Researcher: What surface does this antibody Fv cover on its target, a thioesterase from Actinomycetes?

The target sequence is MLEPFRVTIDIRTDDLDLNGHVRGPAYLAYADHARWECVWAAGVDPLALKAGNLGPVNLETTIRFRRELRARARIDVLTRFVWEPGKVSRVDQEFVAPDGAVVAEVESVSGLLDLESRRLVPEPGRYWRKYASRPEVLGLP

The starting design is VH: QVQLVQSGAEVKKPGASVKVSCKAFGYIFIIFMIHWVRQAPGQGLEWVGWISANNGNTNYAQKFQGRVTMTRDTSISTAYMELSRLRSDDTAVYYCAREGDRVLFFAIWGQGTMVTVSS VL: DIQMTQSPSSVSASVGDRVTIACRASESIYKSLNWYQQRPGKAPQLLIYAASNLQSGVPSRFSGSGSGTDFTLTINSLQPEDFATYYCQQALYDPITFGGGTKLEIK

Folding the sequences together gives this model.
């Protein structure tokens, strides 16, 4: 069973509304941060990807809000990469309070762009595995 | 099996430092945070802090700020806690514990490391 | 910091008794409350997580309830192995804090 990658969020005061709750757009920034933390934890060097003429692109993002998130509480983002046949992959993320309650969900569709041809590569998981020193963190064999 | 194995007991003099290790087995080390909790003889549990095994970020209880340093070595799946400027009231069993995967709880504990500070 | 007040500090009871241990947080922690059992010379063991969920392998005579600031651990029909020290722990805010403990002794 693949365990999702966990990142603890450091909530910024800029991200709060007047009631002290995290504003909706901040969730997307936290989700993006958590995805990159997962990539770095897998041992992928972003400069190595660029040197190989590859650029990750985010194609679609959906967010669902379940419960308000207060600034002072611990909150974690759980990230899981889902590798499907074709030229896209999915990233599933949950914002989880310490009691296990889901505060928000983020689903992203992404691809890997060949920076010379400007086309998405087929089977991006194979490329990600090539650059990852810990591919199991990305859910790759 | 998932487990945490700690280094052996230590006897130190006041003013010295101690470094306790916590080696992880049976799971992907960098995914989870490691907490340190201590217990003085006959006393309750006291949280010292946590370290992210992934990036090395830490958060310490205020009373230990400036005296505790938590580190990790991802190549050997090991977390460390160093406590400096020891005094007699630092005598305690020091535990490492891993967070749960979804709920913040401590289901996986090391066996504990007794640190005795005496003159 | 969240103060966790646990009561009673000790209790004397007989095998077969029902025991209730209370834990109060100084401000709301929702359901971010865990219960641990500690036998002498051993590391704590998780009993209840997120206020009311039984950890795998824990006997059903243990139960937890509460939310917000007031929480209860209940042990129905005490067994000889249940004589130990019990701790509550809040997990919502750093620093993580524990209750002072409840020592359950045989009468």
């Amino acid at each position: 069973m693949l365990e999702p990658f966990r990142v603890t969020i450091d909530i910024r005061t800029d991200d709060l509304d007047l009631n002290g709750h995290v504003r909706g757009p901040a969730y997307l920034a936290y989700a993006d941060h958590a995805r990159w933390e997962c990539v770095w934890a897998a041992g992928v060097d972003p400069l190595a990807l660029k040197a190989g003429n590859l650029g990750p692109v985010n194609l679609e993002t959906t967010i669902r809000f379940r419960r308000e998130l207060r600034a002072r509480a611990r909150i974690d983002v759980l990230t899981r990469f889902v590798w499907e046949p074709g030229k896209v992959s999915r990233v599933d993320q949950e914002f989880v309070a310490p009691d296990g309650a889901v505060v928000a969900e983020v689903e992203s569709v992404s691809g890997l762009l060949d920076l010379e041809s400007r086309r998405l590569v087929p089977e991006p998981g194979r490329y990600w595995r090539k650059y990852a020193s810990r591919p199991e963190v990305l859910g790759l064999p | 099996q998932v487990q945490l194995v700690q280094s052996g007991a230590e006897v130190k003099k006041p003013g010295a430092s101690v470094k306790v290790s916590c080696k992880a087995f049976g799971y992907i080390f960098i995914i989870f945070m490691i907490h340190w909790v201590r217990q003085a003889p006959g006393q309750g549990l006291e949280w010292v802090g946590w370290i992210s095994a992934n990036n090395g970020n830490t958060n310490y209880a205020q009373k230990f700020q400036g005296r505790v340093t938590m580190t990790r070595d991802t190549s050997i799946s090991t977390a460390y806690m160093e406590l400096s400027r020891l005094r007699s009231d630092d005598t305690a069993v020091y535990y490492c514990a891993r967070e749960g995967d979804r709920v913040l709880f401590f289901a996986i504990w090391g066996q504990g490391t007794m640190v005795t500070v005496s003159s | 910091d969240i103060q966790m007040t646990q009561s009673p500090s000790s209790v004397s009871a007989s095998v077969g008794d029902r025991v209730t241990i209370a834990c109060r947080a100084s401000e709301s922690i929702y359901k971010s409350l865990n219960w641990y059992q500690q036998r002498p010379g051993k590391a704590p063991q998780l009993l209840i997580y997120a206020a009311s969920n039984l950890q795998s392998g824990v006997p059903s005579r243990f139960s937890g309830s509460g939310s917000g600031t007031d929480f209860t651990l209940t042990i129905n029909s005490l067994q000889p192995e249940d004589f130990a020290t019990y701790y509550c722990q809040q997990a919502l805010y750093d620093p993580i804090t524990f209750g002072g403990g409840t020592k359950l002794e045989i009468k």

Modeller: It covers a patch of strands and loops with a helix at one edge. The target's strands present Arg6, Thr8, Glu94 and Val96, one loop carries Arg72 and Arg74, and another carries Pro98 and Asp99. Every structure and outcome here is computed, and none comes from measurement. I mark binder residues as heavy or light, numbered sequentially along each chain and not by an antibody scheme.

Researcher: The first step is heavy D101Q with light Y93F. How does it fare?

Modeller: It ranks about level with the start, which remains the working design. Heavy Gln101 removes a negative charge near target Glu3 and hydrogen bonds to the backbone of target Pro4, but heavy Gly100 loses its bond to target Arg6. Light Phe93 rests against target Arg72 and Ala73, as the tyrosine does.

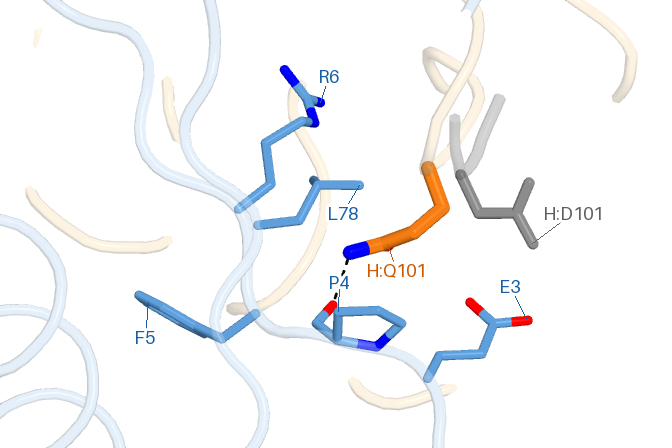
Heavy D101Q near target Glu3, Pro4 and Arg6, with the old side chain gray, the new one orange and target residues blue. These views use one predicted model apiece and draw its polar contacts as dashes; the text follows the consensus of the predictions, so the two can differ.

Researcher: What about heavy D101K with light L92E?

Modeller: That ranks far higher and becomes the working design. Heavy Lys101 turns the like-charge encounter with target Glu3 into a salt bridge. Light Glu92 gives up the leucine's contact with target Ala73, while keeping the Pro98 contact and the backbone bond to Arg74. The charge reversal is a plausible cause, though the two changes are not separated.

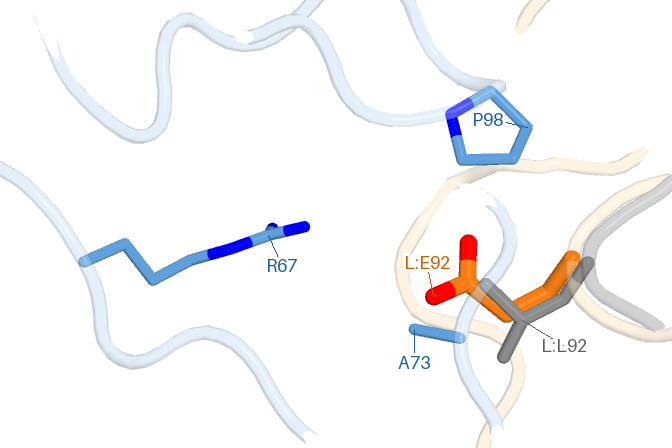
Light L92E beside target Arg67, Ala73 and Pro98.

Researcher: And light A91V/D94Y?

Modeller: The pair is predicted to be advantageous, and both changes carry forward. Light Val91 sits against target Pro98, which alanine only grazes. Light Asp94 has no stable partner, whereas tyrosine lies against target Arg72 and Arg74 and makes backbone hydrogen bonds to Arg72. Better filling of this surface seems to outweigh lost heavy-chain contacts with target Phe5, Glu37 and Ala41.

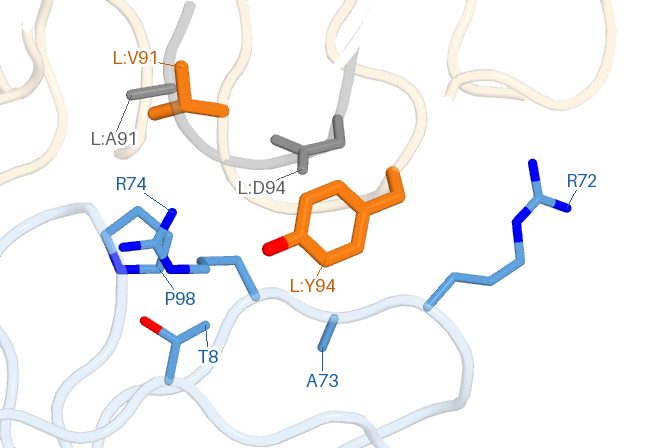
Light A91V/D94Y with target Arg72, Arg74 and Pro98.

Researcher: What does light E27R/Y94P do?

Modeller: It is predicted to be very damaging. In the working design, light Glu27 pairs with target Arg70, and arginine there finds no lasting contact. Light Pro94 loses most of the tyrosine's packing and its backbone bonds to target Arg72, perhaps because proline has no amide hydrogen to donate. Salt bridges from light Asp1 to target Arg72 and light Glu92 to target Arg67 also disappear.

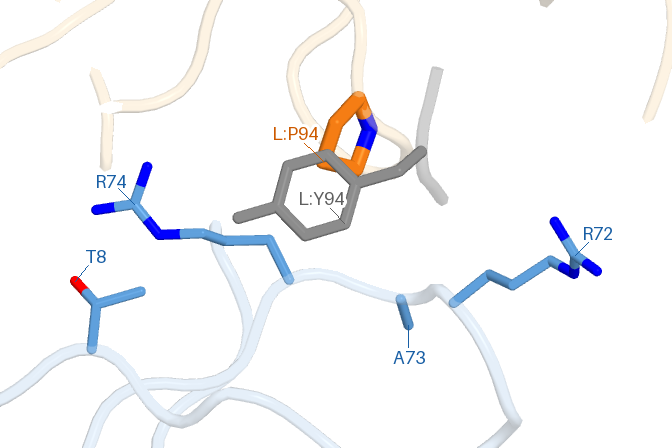
Light Y94P next to target Arg72 and Arg74.

Researcher: How about heavy R102D with light Y94F?

Modeller: That variant is far less likely to bind, by the model. It cannot be placed reliably on the target, so its contacts are unknown. Heavy Arg102 normally pairs with target Glu94 and leans on Val96, so aspartate would probably be repelled. Light Phe94 may contribute too.

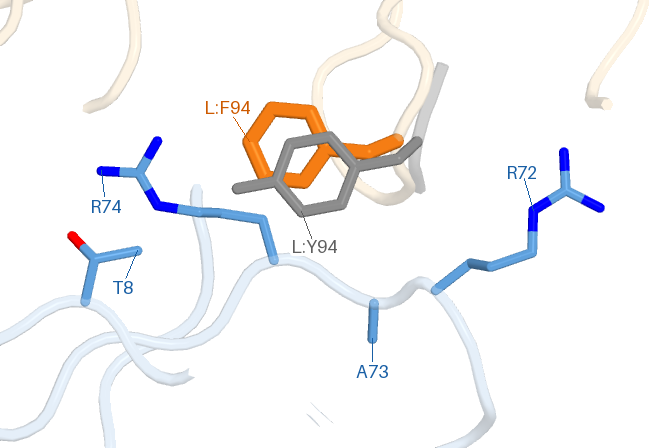
Light Y94F, laid onto the working design's pose, near target Arg72 and Arg74.

Researcher: What happens with heavy N55Y and light A50V?

Modeller: The design ranks lower. Heavy Tyr55 gains packing and a hydrogen bond at target Glu37, where asparagine has no consistent contact, and light Val50 touches target Asp99 as alanine does. These contacts do not explain the decline.

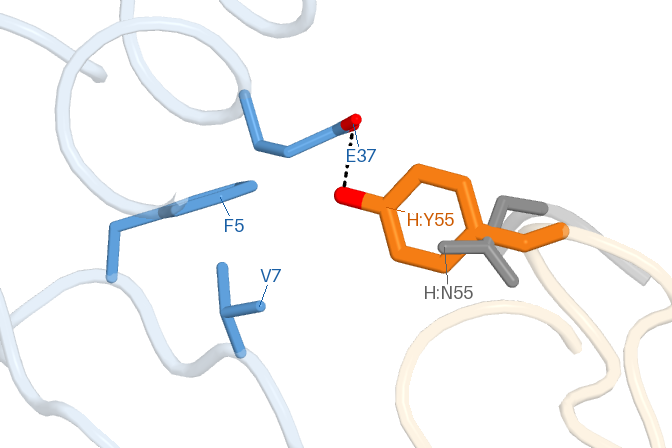
Heavy N55Y near target Phe5, Val7 and Glu37.

Researcher: And heavy G100Y/K101N?

Modeller: It is predicted to be tolerated, with no real gain, so the working design stands. Heavy Tyr100, like glycine, only brushes target Arg6. Heavy Asn101 loses the salt bridge to target Glu3 but hydrogen bonds to Arg6, which suggests that the bridge is dispensable here.

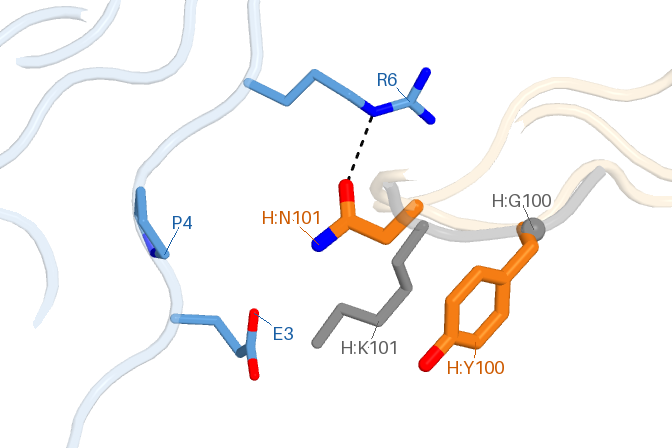
Heavy G100Y/K101N beside target Glu3, Pro4 and Arg6.

Researcher: Where does heavy H35Y with light Y93Q land?

Modeller: It ranks lower than the working design. Heavy Tyr35 turns a marginal contact with target Arg74 into a hydrogen bond, and light Gln93 bonds to target Arg72. However, light Tyr93's packing against target Arg70 and Ala73 goes, as does heavy Trp50's against target Thr8. The new bonds may not repay that aromatic contact.

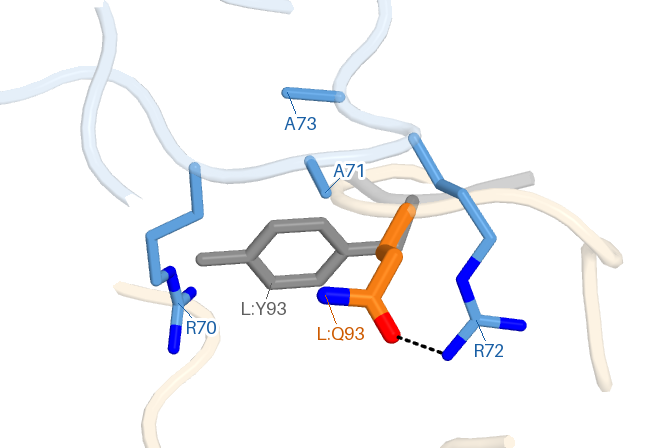
Light Y93Q with target Arg70, Arg72 and Ala73.

Researcher: What comes of heavy I31W/L104W?

Modeller: This step is predicted to be very harmful. Heavy Trp31 reaches target Glu3, Phe5 and Val137, where isoleucine hardly engages, and heavy Trp104 keeps the leucine's contacts with target Arg74 and Pro98. Yet heavy Arg102 comes off target Val96, and light Tyr94 stops packing against target Arg72. The large rings may be unsettling the fit elsewhere.

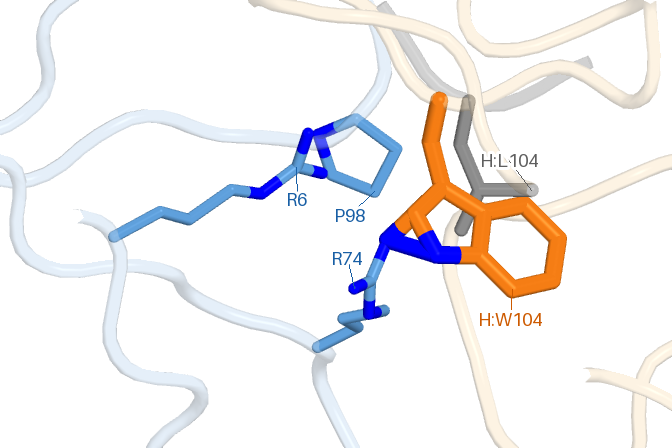
Heavy L104W among target Arg6, Arg74 and Pro98.

Researcher: And heavy I31R with light Y94F?

Modeller: By the model, it is less likely to bind. Heavy Arg31 adds a backbone hydrogen bond to target Arg6. Light Phe94 retains a backbone bond to target Arg72 and contact with Arg74, but no longer lies against Arg72. The tyrosine hydroxyl may help seat the ring, although either change could be responsible.

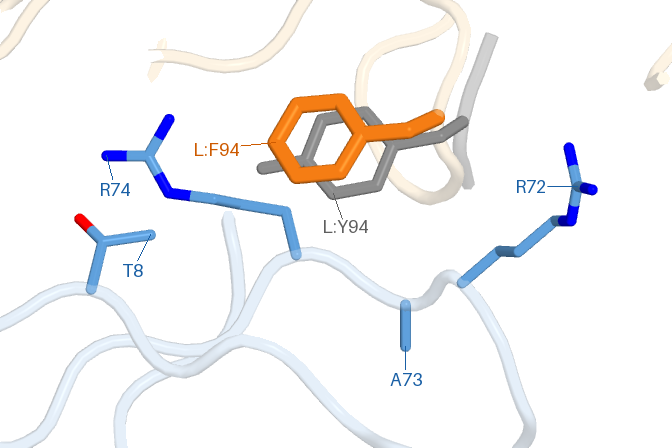
Light Y94F beside target Arg72, Ala73 and Arg74.

Researcher: How does heavy I28D/M33N fare?

Modeller: It is predicted to be helpful, and both changes join the working design. Heavy Ile28 has no regular partner by this point, while aspartate forms a salt bridge with target Arg134. Heavy Asn33 replaces methionine's packing against target Thr8 with a hydrogen bond, and heavy Gly100 bonds to target Arg6. Both new side chains appear to suit their polar neighbours.

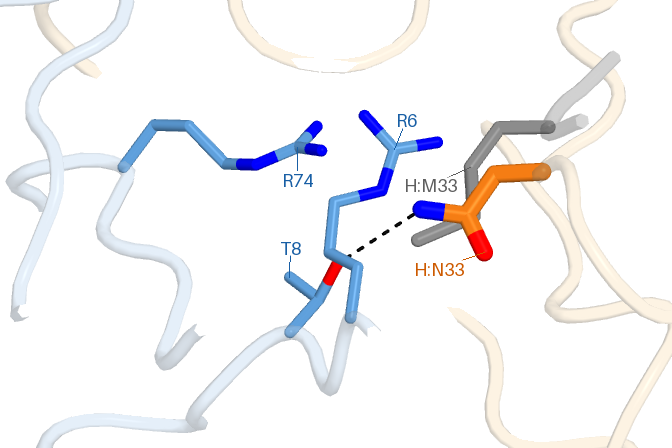
Heavy M33N near target Arg6, Thr8 and Arg74.

Researcher: What about heavy W50E with light S32W?

Modeller: That ranks far lower, and no trustworthy arrangement of the complex emerges. In the working design, heavy Trp50 covers target Thr8 and light Ser32 bonds to the backbone of target Asp99. Stripping a ring from one site and crowding the other could each disrupt the fit.

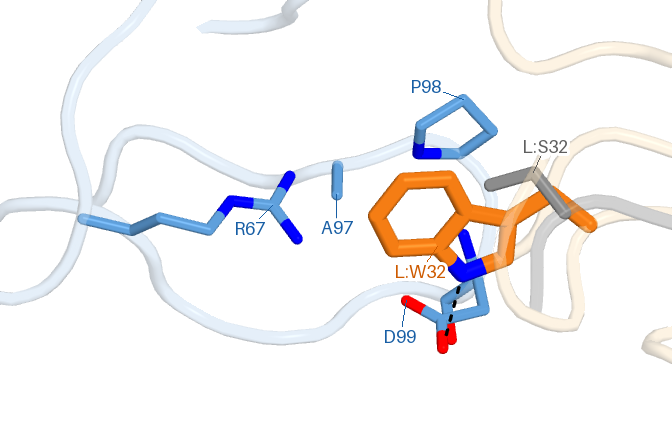
Light S32W with target Arg67, Pro98 and Asp99.

Researcher: And light E92Y/Y94T?

Modeller: The combination is predicted to be damaging. Light Tyr92 exchanges the salt bridge to target Arg67 for packing against Ala73 and Pro98. Light Thr94 holds the backbone bond to target Arg72 but loses the ring's contacts with Arg72 and Arg74. Light Glu27 also parts from target Arg70.

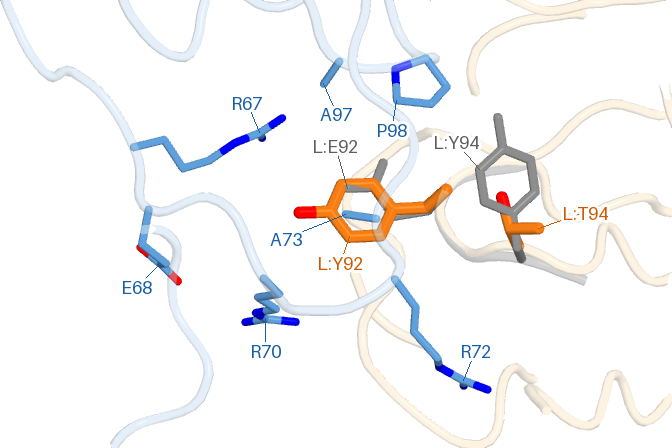
Light E92Y/Y94T near target Arg67, Arg72, Ala73 and Pro98.

Researcher: What if light E92Y comes with heavy I30T?

Modeller: Then it is predicted to be harmless, ranking about level, and the working design is kept. Light Tyr92 makes the same exchange, and heavy position 30 only skims target Arg134 with either residue. This points to light Y94T as the likelier cost in the previous step.

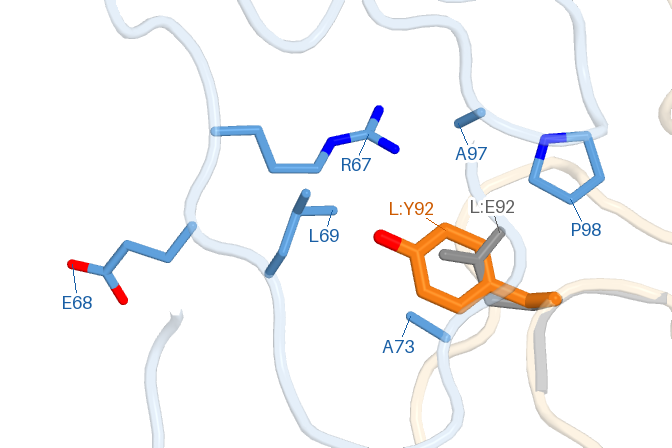
Light E92Y beside target Arg67, Ala73 and Pro98.

Researcher: How does heavy I31Y with light E92W compare?

Modeller: It ranks lower. Heavy Tyr31 gains contact with target Phe5. Light Trp92 spreads over target Arg67, Ala97 and Pro98 without the salt bridge, light Asp1 loses target Arg72, and heavy Glu99 comes near the like charge of target Asp76. Poorer charge pairing may offset the added packing.

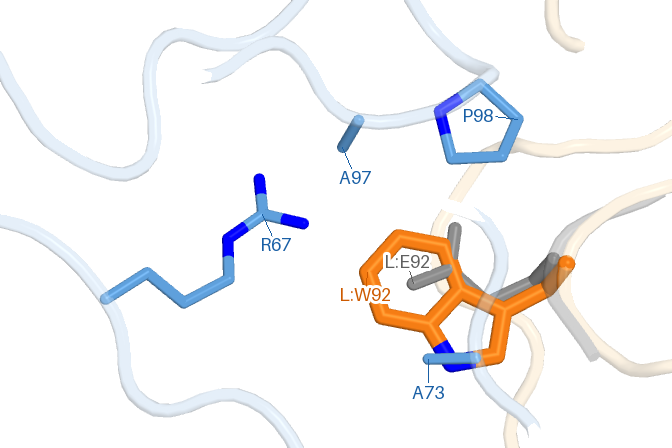
Light E92W with target Arg67, Ala97 and Pro98.

Researcher: And heavy D28N with light Y30F?

Modeller: The pair is predicted to be tolerated, with about the same rank, and is not carried forward. Heavy Asn28 loses the salt bridge to target Arg134, so that bridge seems not to be essential. Light Phe30 meets target Arg67 just as tyrosine does.

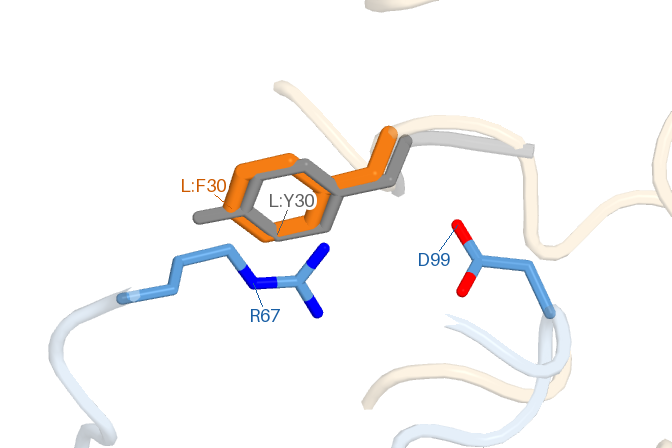
Light Y30F near target Arg67 and Asp99.

Researcher: Which design ranks highest overall?

Modeller: The one carrying heavy I28D/M33N/D101K and light A91V/L92E/D94Y. It ranks far higher than the start, and its interface is predicted with confidence.

Its sequence is VH: QVQLVQSGAEVKKPGASVKVSCKAFGYDFIIFNIHWVRQAPGQGLEWVGWISANNGNTNYAQKFQGRVTMTRDTSISTAYMELSRLRSDDTAVYYCAREGKRVLFFAIWGQGTMVTVSS VL: DIQMTQSPSSVSASVGDRVTIACRASESIYKSLNWYQQRPGKAPQLLIYAASNLQSGVPSRFSGSGSGTDFTLTINSLQPEDFATYYCQQVEYYPITFGGGTKLEIK

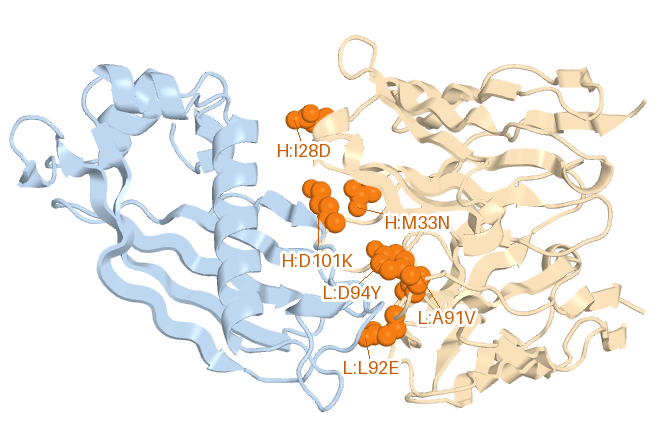
The whole final complex, with the target pale blue, the binder pale orange and side chains that differ from the start as orange spheres.

Researcher: So what does this target want from a binder?

Modeller: The predictions favor matched charges around a closely fitted centre, built mainly from the third binding loop of each chain. Heavy Glu99 pairs with target Arg6 and Arg74, and heavy Arg102 with target Glu94. Moderately sized hydrophobic residues, heavy Leu104 and light Val91, cover target Pro98. Tyrosines at light 93 and 94 lie along the target's arginine-rich loop, flanked by acidic light Asp1 and Glu27. Small polar residues fit at heavy 33, which meets target Thr8 alongside heavy Trp50, and at light 32, by target Asp99.

There is some latitude: lysine or asparagine at heavy 101, aspartate or asparagine at heavy 28, and glutamate or tyrosine at light 92. Because the changes come in pairs, the cautions are inferences. The predictions lean against acids at heavy 50, 101 or 102, arginine at light 27, larger residues at heavy 31, heavy 104 or light 32, and replacing light Tyr94, since every variant that gives it up ranks lower.